Shaping a nanobody against a bacterial RNA-binding protein

Let's begin with a glutamate. It sits on a loop of our target, an RNA-binding protein from a Eubacteriales bacterium, and places a negative charge in a site rich in leucine and valine. Every structure and binding effect I describe comes from computation, with nothing measured.

Here is the target: MNEPAIGAICVSRAGRDKGRAFVIVGISDEQHVLLCDGETRKLSRPKKKKLMHCRVEPRRADEIGRRVTEEKPLLDADVKKALNALGYNVYSNN

And here is the starting nanobody: DVQLQESGGGLVQAGGSLRLSCAASGSTSGVYLVGWWRQAPGKEREFVARIFGGISTYLADSVKGRFTISIDSAENTLALQMNRLKPEDTAVYYCFAVGSEKYWGQGTQVTVSS

The predicted pose of the binder on its target:
């Protein structure tokens, strides 16, 4: 059982982004999280999503989470790279 | 680069209201966090309110219920609506933005008389 937290990674279970991985960049309430992948859901416009529609992964993007929590500079590219480095959202564009 | 300009400060009686605005110019597309801090004379700066990702707001306990933070994305401005002002709200109010860097405005004075 993997706990939702800022810096955790989740894979969407539903909607247009089903199957994509995101970093949790905010916790809105007990039922919702804010998601960013640095690509389709950027830091400036994260997706608010029901937690029940997310599979929380054991892998984490801890540095991303730390920077968000500490209100430090952070780029969408940093988020995308962190996810890609862990094997998420890596695919062919053919 | 982001440049921030505050406006709307002034002198107001206790119980009154003010609306602060912060206009942003330059390359704002990467900004993910915006908000307000304040600093009274001789004191350290104090967090007031922030908006994460344009949607998640958080206010300090000392202003919760009295202040409202919002963004007008069409005008690219950040606002702080301050109601039921108290003398202890007297301070210089600074807007800030975080993206590739952390940016601060110049500050606007708010003075609340008893």
């Amino acid at each position: 059982m993997n706990e939702p937290a800022i810096g955790a990674i989740c894979v969407s279970r539903a909607g247009r982004d089903k199957g994509r991985a995101f970093v949790i960049v905010g916790i809105s309430d007990e039922q919702h999280v804010l998601l960013c992948d640095g690509e389709t859901r950027k830091l400036s416009r994260p997706k608010k999503k029901k937690l029940m529609h997310c599979r929380v992964e054991p892998r984490r993007a801890d540095e991303i989470g730390r920077r968000v929590t500490e209100e430090k500079p952070l780029l969408d590219a940093d988020v995308k790279k962190a996810l890609n480095a862990l094997g998420y959202n890596v695919y062919s564009n053919n | 680069d982001v440049q921030l300009q505050e406006s709307g400060g002034g002198l107001v009686q206790a119980g009154g209201s003010l609306r602060l605005s912060c206009a942003a110019s330059g390359s704002t597309s990467g900004v993910y966090l915006v908000g307000w801090w304040r600093q009274a004379p001789g004191k350290e700066r104090e967090f007031v309110a922030r908006i994460f990702g344009g949607i998640s707001t958080y206010l300090a306990d000392s202003v919760k219920g009295r202040f409202t933070i919002s963004i007008d994305s069409a005008e690219n401005t950040l606002a702080l609506q301050m109601n039921r002002l108290k003398p202890e709200d007297t301070a210089v109010y600074y807007c800030f933005a975080v993206g590739s860097e952390k940016y601060w405005g110049q500050g606007t004075q708010v003075t609340v008389s008893s």

Numbering runs sequentially along each chain, without any antibody scheme. Our glutamate is Glu71, which starts out salt-bridged to the binder's Arg50 and packed against its Leu33. In the binder's first recognition loop, CDR1, Tyr32 rests on target Leu43 and Leu74 and hydrogen-bonds to the backbone of Lys72. In CDR2, Phe52 covers target Val25, Pro46 and Val68, while Ile55 meets target Leu34. In CDR3, Gly99 forms a backbone-to-backbone hydrogen bond with target Leu74. Each variant is built on the running best, initially this design.

1. Once V98I is made, the binder is predicted to grip the target about as tightly as the running best does. Val98 in CDR3 only grazes target Glu71, Lys72 and Pro73. The larger isoleucine packs against Glu71, but with no evident benefit, so valine stays.

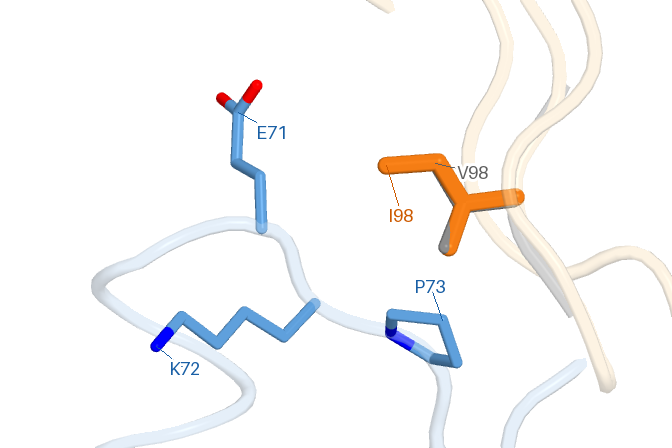
V98I beside target Glu71, Lys72 and Pro73, with the old side chain gray, the new one orange and target residues blue. Throughout, dashed lines are the polar contacts of just the one model drawn; some don't hold up in repeat predictions, and the text doesn't count them.

2. The S100D variant is modelled as neither stronger nor weaker than the running best. Serine and aspartate at this CDR3 position both just brush target Pro73, Leu74 and Leu75, so the new charge seems to have little to work with. We keep the starting design.

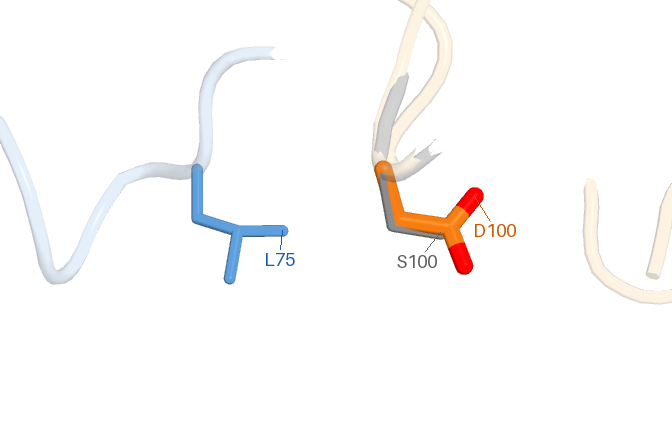
S100D beside target Leu75.

3. The predicted affinity conferred by F52M with V98W trails that of the running best by a wide margin. A flexible chain replaces the ring on target Val25, Pro46 and Val68, and a bulky tryptophan enters CDR3. The variant cannot be placed reliably on the target, so we have no new contacts to explain the loss. Both changes are dropped.

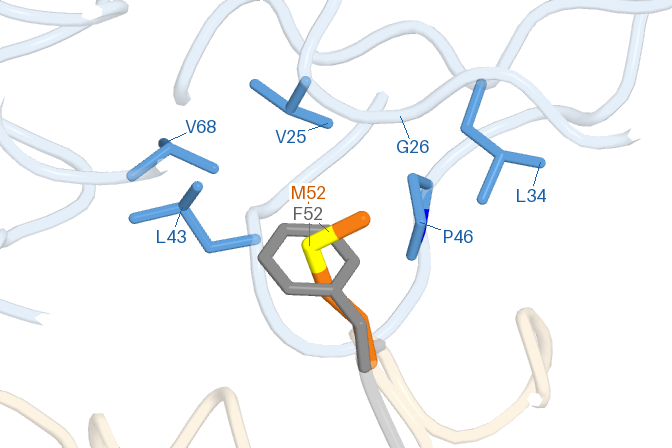
F52M among target residues including Val25, Pro46 and Val68.

4. The binder with Y32L and S56R is expected to underperform the running best badly. Leucine lacks the ring and hydroxyl that Tyr32 offers target Leu43, Leu74 and Lys72, and arginine brings a charge to CDR2 where serine skims target Leu34. Either could hurt, but the binding geometry is too uncertain to say, and neither is kept.

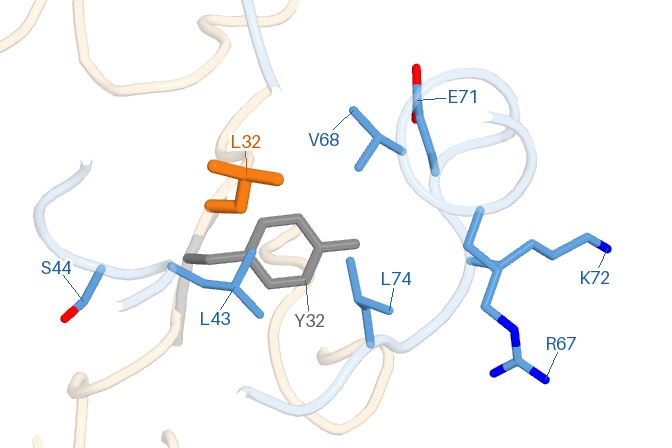
Y32L with target residues including Leu43, Lys72 and Leu74.

5. Once G53D and G99N are made, the binder is predicted to grip far more loosely than the running best does. Gly53 in CDR2 lies lightly against the target loop from Leu43 to Pro46, and Gly99 bonds to target Leu74. Added side chains might crowd these close approaches, though no dependable complex emerges to confirm it. Both glycines stay.

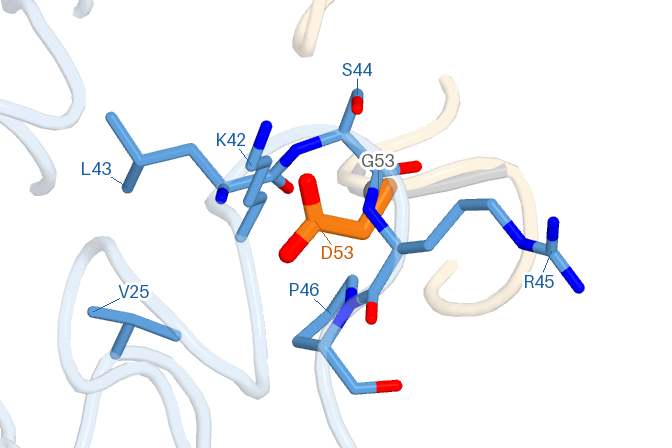
G53D laid onto the earlier design's pose, near target Leu43, Ser44, Arg45 and Pro46.

6. The S56L variant, set against the running best, is the stronger predicted binder. Where serine hardly reaches target Leu34, leucine settles against both Leu34 and Ser28. Nearby, the binder's Phe52 gains target Leu34, and its Ile55 gains target Pro46. The likely reason is that a larger nonpolar side chain buries more of these target strands. This becomes the running best.

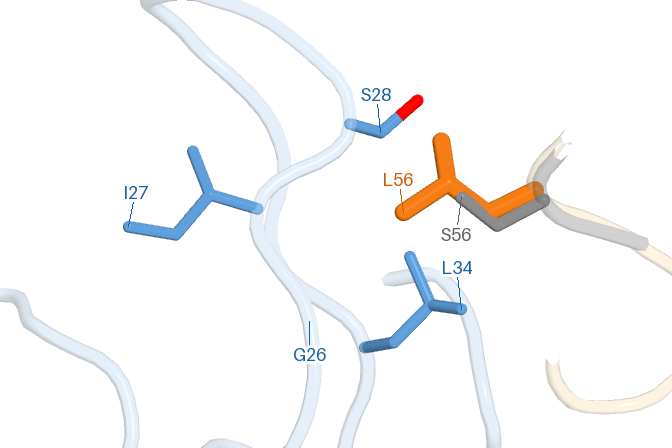
S56L beside target Gly26, Ile27, Ser28 and Leu34.

7. The computed affinity with F52Y and E101D trails that of the running best. Tyrosine keeps target Val25 and Val68 but loses Leu34, and binder Ile55 lets go of target Pro46. Position 101 in CDR3 only grazes target Pro73 either way. A hydroxyl may be unwelcome on this greasy patch, but the changes are not separated, and we discard both.

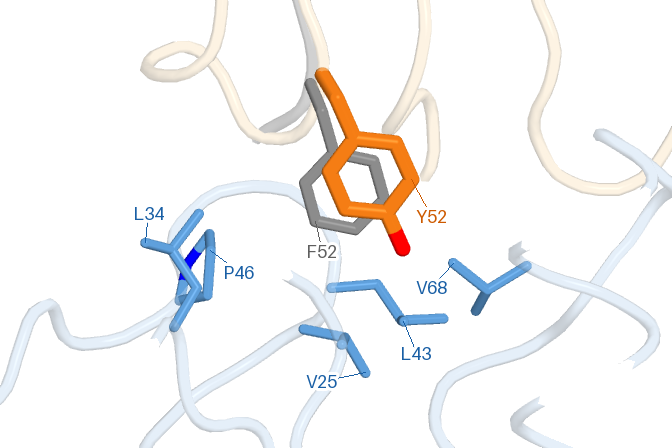
F52Y among target residues including Val25, Leu34 and Val68.

8. The binder with G53S and V98A falls far short of the running best in the predictions. Unlike glycine, Ser53 hydrogen-bonds to the backbone of target Leu43 and presses on Pro46. Ala98 gives up faint contact with target Lys72 and Pro73, while the binder's Phe96 and Lys102 engage Glu71. These contacts, mostly gains, do not explain the loss. Neither change survives.

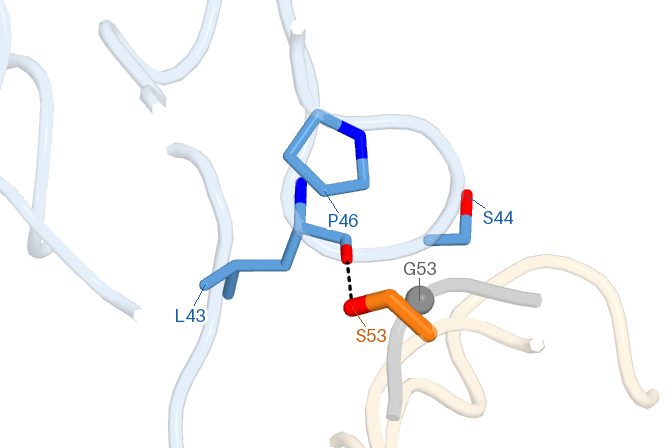
G53S beside target Leu43, Ser44 and Pro46.

9. Once L33M and Y58I are made, the binder is expected to grip more tightly than the running best does. Methionine in CDR1 keeps leucine's contact with target Glu71 and also reaches Val68 on a helix. The binder's framework Trp37 now hydrogen-bonds to Glu71 and, like Arg50, packs against it, although Phe52 loses target Leu34 and Ile55 loses target Pro46. Position 58 in CDR2 makes no lasting contact before or after. A closer fit around the glutamate plausibly helps, but the credit belongs to the pair, and both go forward.

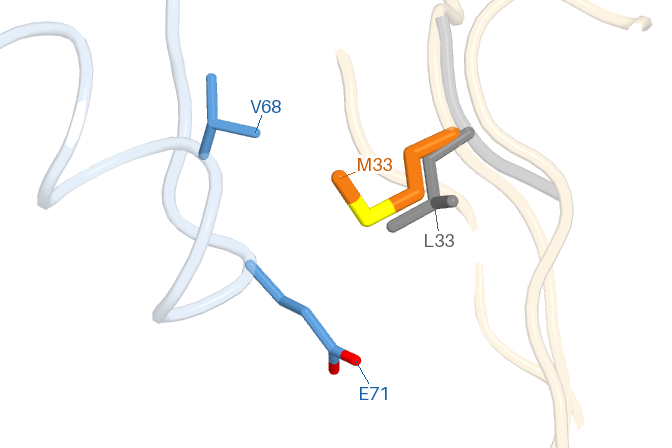
L33M beside target Val68 and Glu71.

10. The variant with V31I and M33L is modelled as weaker than the running best. Position 31 in CDR1 merely brushes target Ser44 with either side chain. Leu33 no longer reaches target Val68, binder Trp37 releases Glu71, and CDR2 contacts shuffle. That supports a role for methionine's reach, although the second change prevents a clean test. Val31 and Met33 remain.

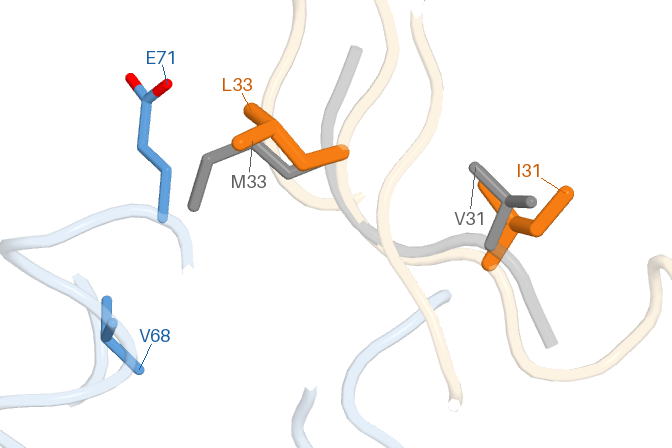
M33L and V31I, shown with target Val68 and Glu71.

11. The predicted affinity conferred by G53A roughly equals that of the running best. The added methyl group rests on target Ser44 and Pro46, which glycine only skims, while binder Phe52 trades Pro46 for Leu34. There appears to be room for a small side chain but no net reward, so we keep glycine.

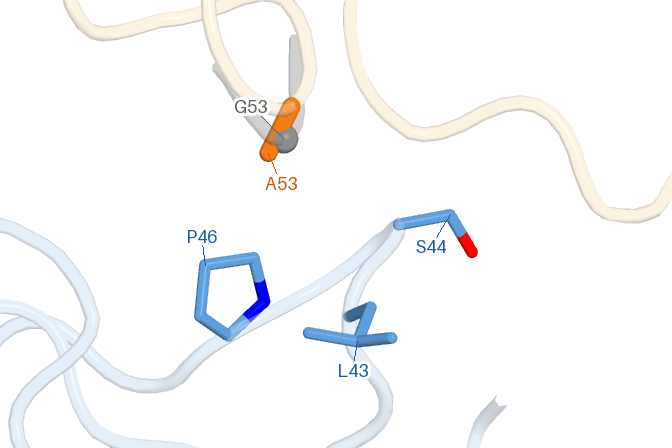
G53A beside target Leu43, Ser44 and Pro46.

12. The binder with Y32I and R50Y is predicted to underperform the running best severely. One change removes the ring lying on target Leu43 and Leu74, and the other removes the positive charge paired with Glu71. Both are plausible costs, but with no trustworthy model of this complex we cannot apportion them. The pair is set aside.

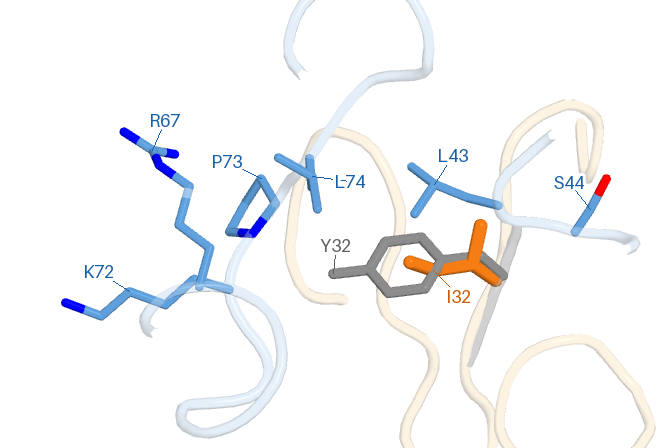
Y32I laid onto the earlier design's pose, near target Leu43, Lys72 and Leu74.

13. Once L56V is made, the binder is expected to grip more loosely than the running best does. Leucine by now spans target Gly26, Ser28 and Leu34. The shorter valine misses Gly26, though binder Phe52 regains Leu34. With serine also ranking below leucine, I infer that this position needs reach as well as nonpolar character. Leu56 stays.

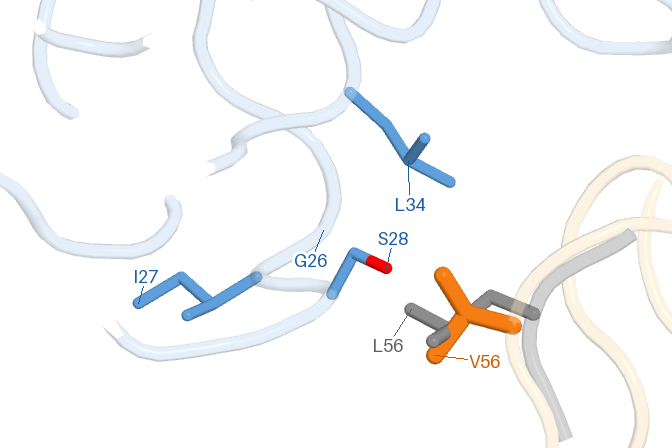
L56V beside target Gly26, Ile27, Ser28 and Leu34.

14. The variant with F52L and S100D is computed to be a stronger binder than the running best. Leucine retains target Val25 but gives up phenylalanine's hold on Pro46 and Val68, and position 100 still only grazes target Pro73 and Leu75. The contacts do not account for the gain. S100D alone makes little difference in variant 2, which hints at Leu52, but that is a different background. We carry both forward.

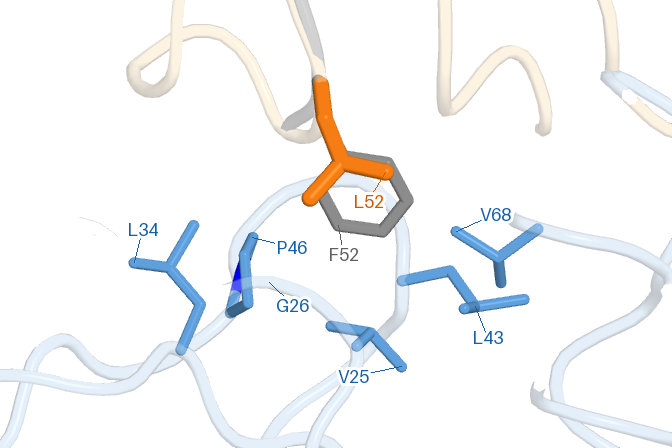
F52L among target residues including Val25, Pro46 and Val68.

15. The modelled affinity with V98M and D100F lags far behind that of the running best. Val98 at this stage lies against target Glu71 and Lys72, whereas methionine shifts to Lys72 and Pro73. Phe100 packs against target Leu75, which aspartate scarcely meets. Leaving Glu71 may cost something, as may the extra bulk in CDR3. Neither change is retained.

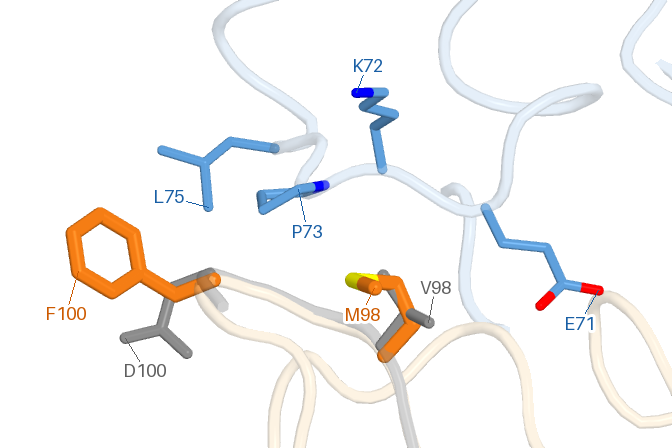
V98M and D100F beside target Glu71, Lys72, Pro73 and Leu75.

16. The binder with V98I and G99D is predicted to underperform the running best. Isoleucine keeps target Glu71 but loses Lys72. Asp99 preserves the backbone bond to target Leu74, and binder Asp100 gains packing with Leu75. Since V98I alone is neutral in variant 1, suspicion falls on replacing glycine, perhaps through strain or an awkward charge. We drop both.

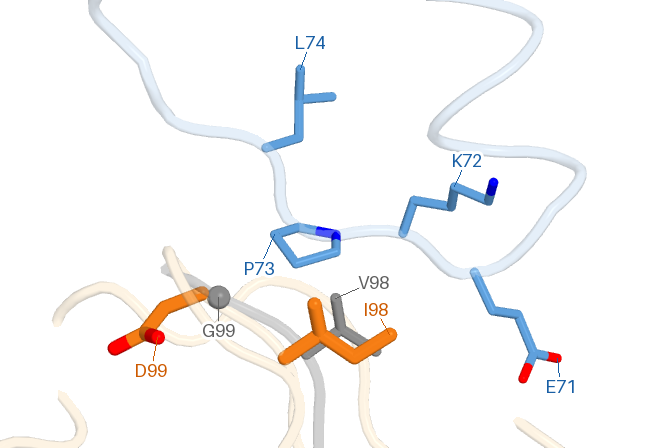
V98I and G99D beside target Glu71, Lys72, Pro73 and Leu74.

17. Once Y32F and V98I are made, the binder is expected to grip about as tightly as the running best does. Phenylalanine still covers target Leu43 and Leu74 but cannot make the hydrogen bond to Lys72, and Ile98 again holds only target Glu71. The ring therefore seems to matter more than the hydroxyl. The running best is unchanged.

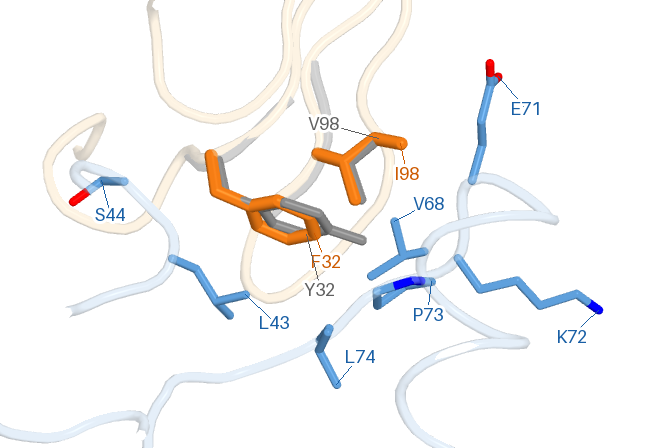
Y32F and V98I with target residues including Leu43, Glu71, Lys72 and Leu74.

The best design overall is variant 14, which carries L33M, F52L, S56L, Y58I and S100D. It is predicted to bind far better than the start, and its interface is modelled with confidence.

Here is its sequence: DVQLQESGGGLVQAGGSLRLSCAASGSTSGVYMVGWWRQAPGKEREFVARILGGILTILADSVKGRFTISIDSAENTLALQMNRLKPEDTAVYYCFAVGDEKYWGQGTQVTVSS

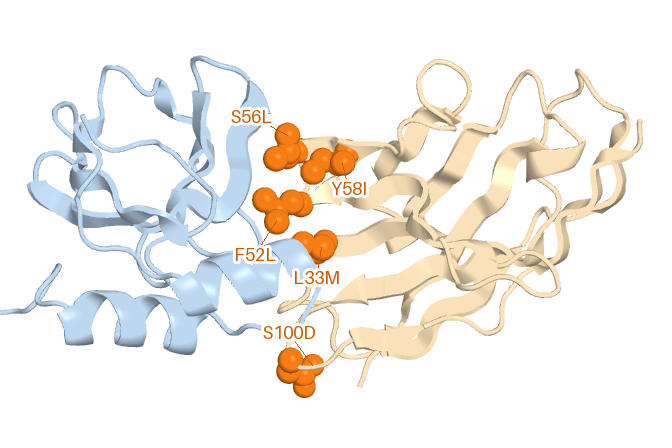
The whole final complex, with the target pale blue, the binder pale orange and side chains that differ from the start as orange spheres.

So what does this target want? The predictions favor a binder that surrounds target Glu71, with positive charges from Arg50 and Lys102, a hydrogen bond from Trp37, and nonpolar packing from Met33, Phe96 and Val98. Beside that cluster, they favor an aromatic ring at binder position 32 for target Leu43 and Leu74, and glycine at 99 for the backbone pairing with Leu74.

Along the target's strands, the clearest predicted preference is leucine at binder position 56, over both serine and valine. Nonpolar Ile55 and Leu52 complete that patch, although the evidence for Leu52, as for Met33, comes from paired changes.

The predictions argue against combinations that remove the ring at binder position 32 or the charge at 50, put polar side chains at 53 or 99, or stray from valine or isoleucine at 98. These warnings also rest on pairs, so hold them loosely. And take care when judging a design by its contacts, because here added contacts can accompany weaker predicted binding.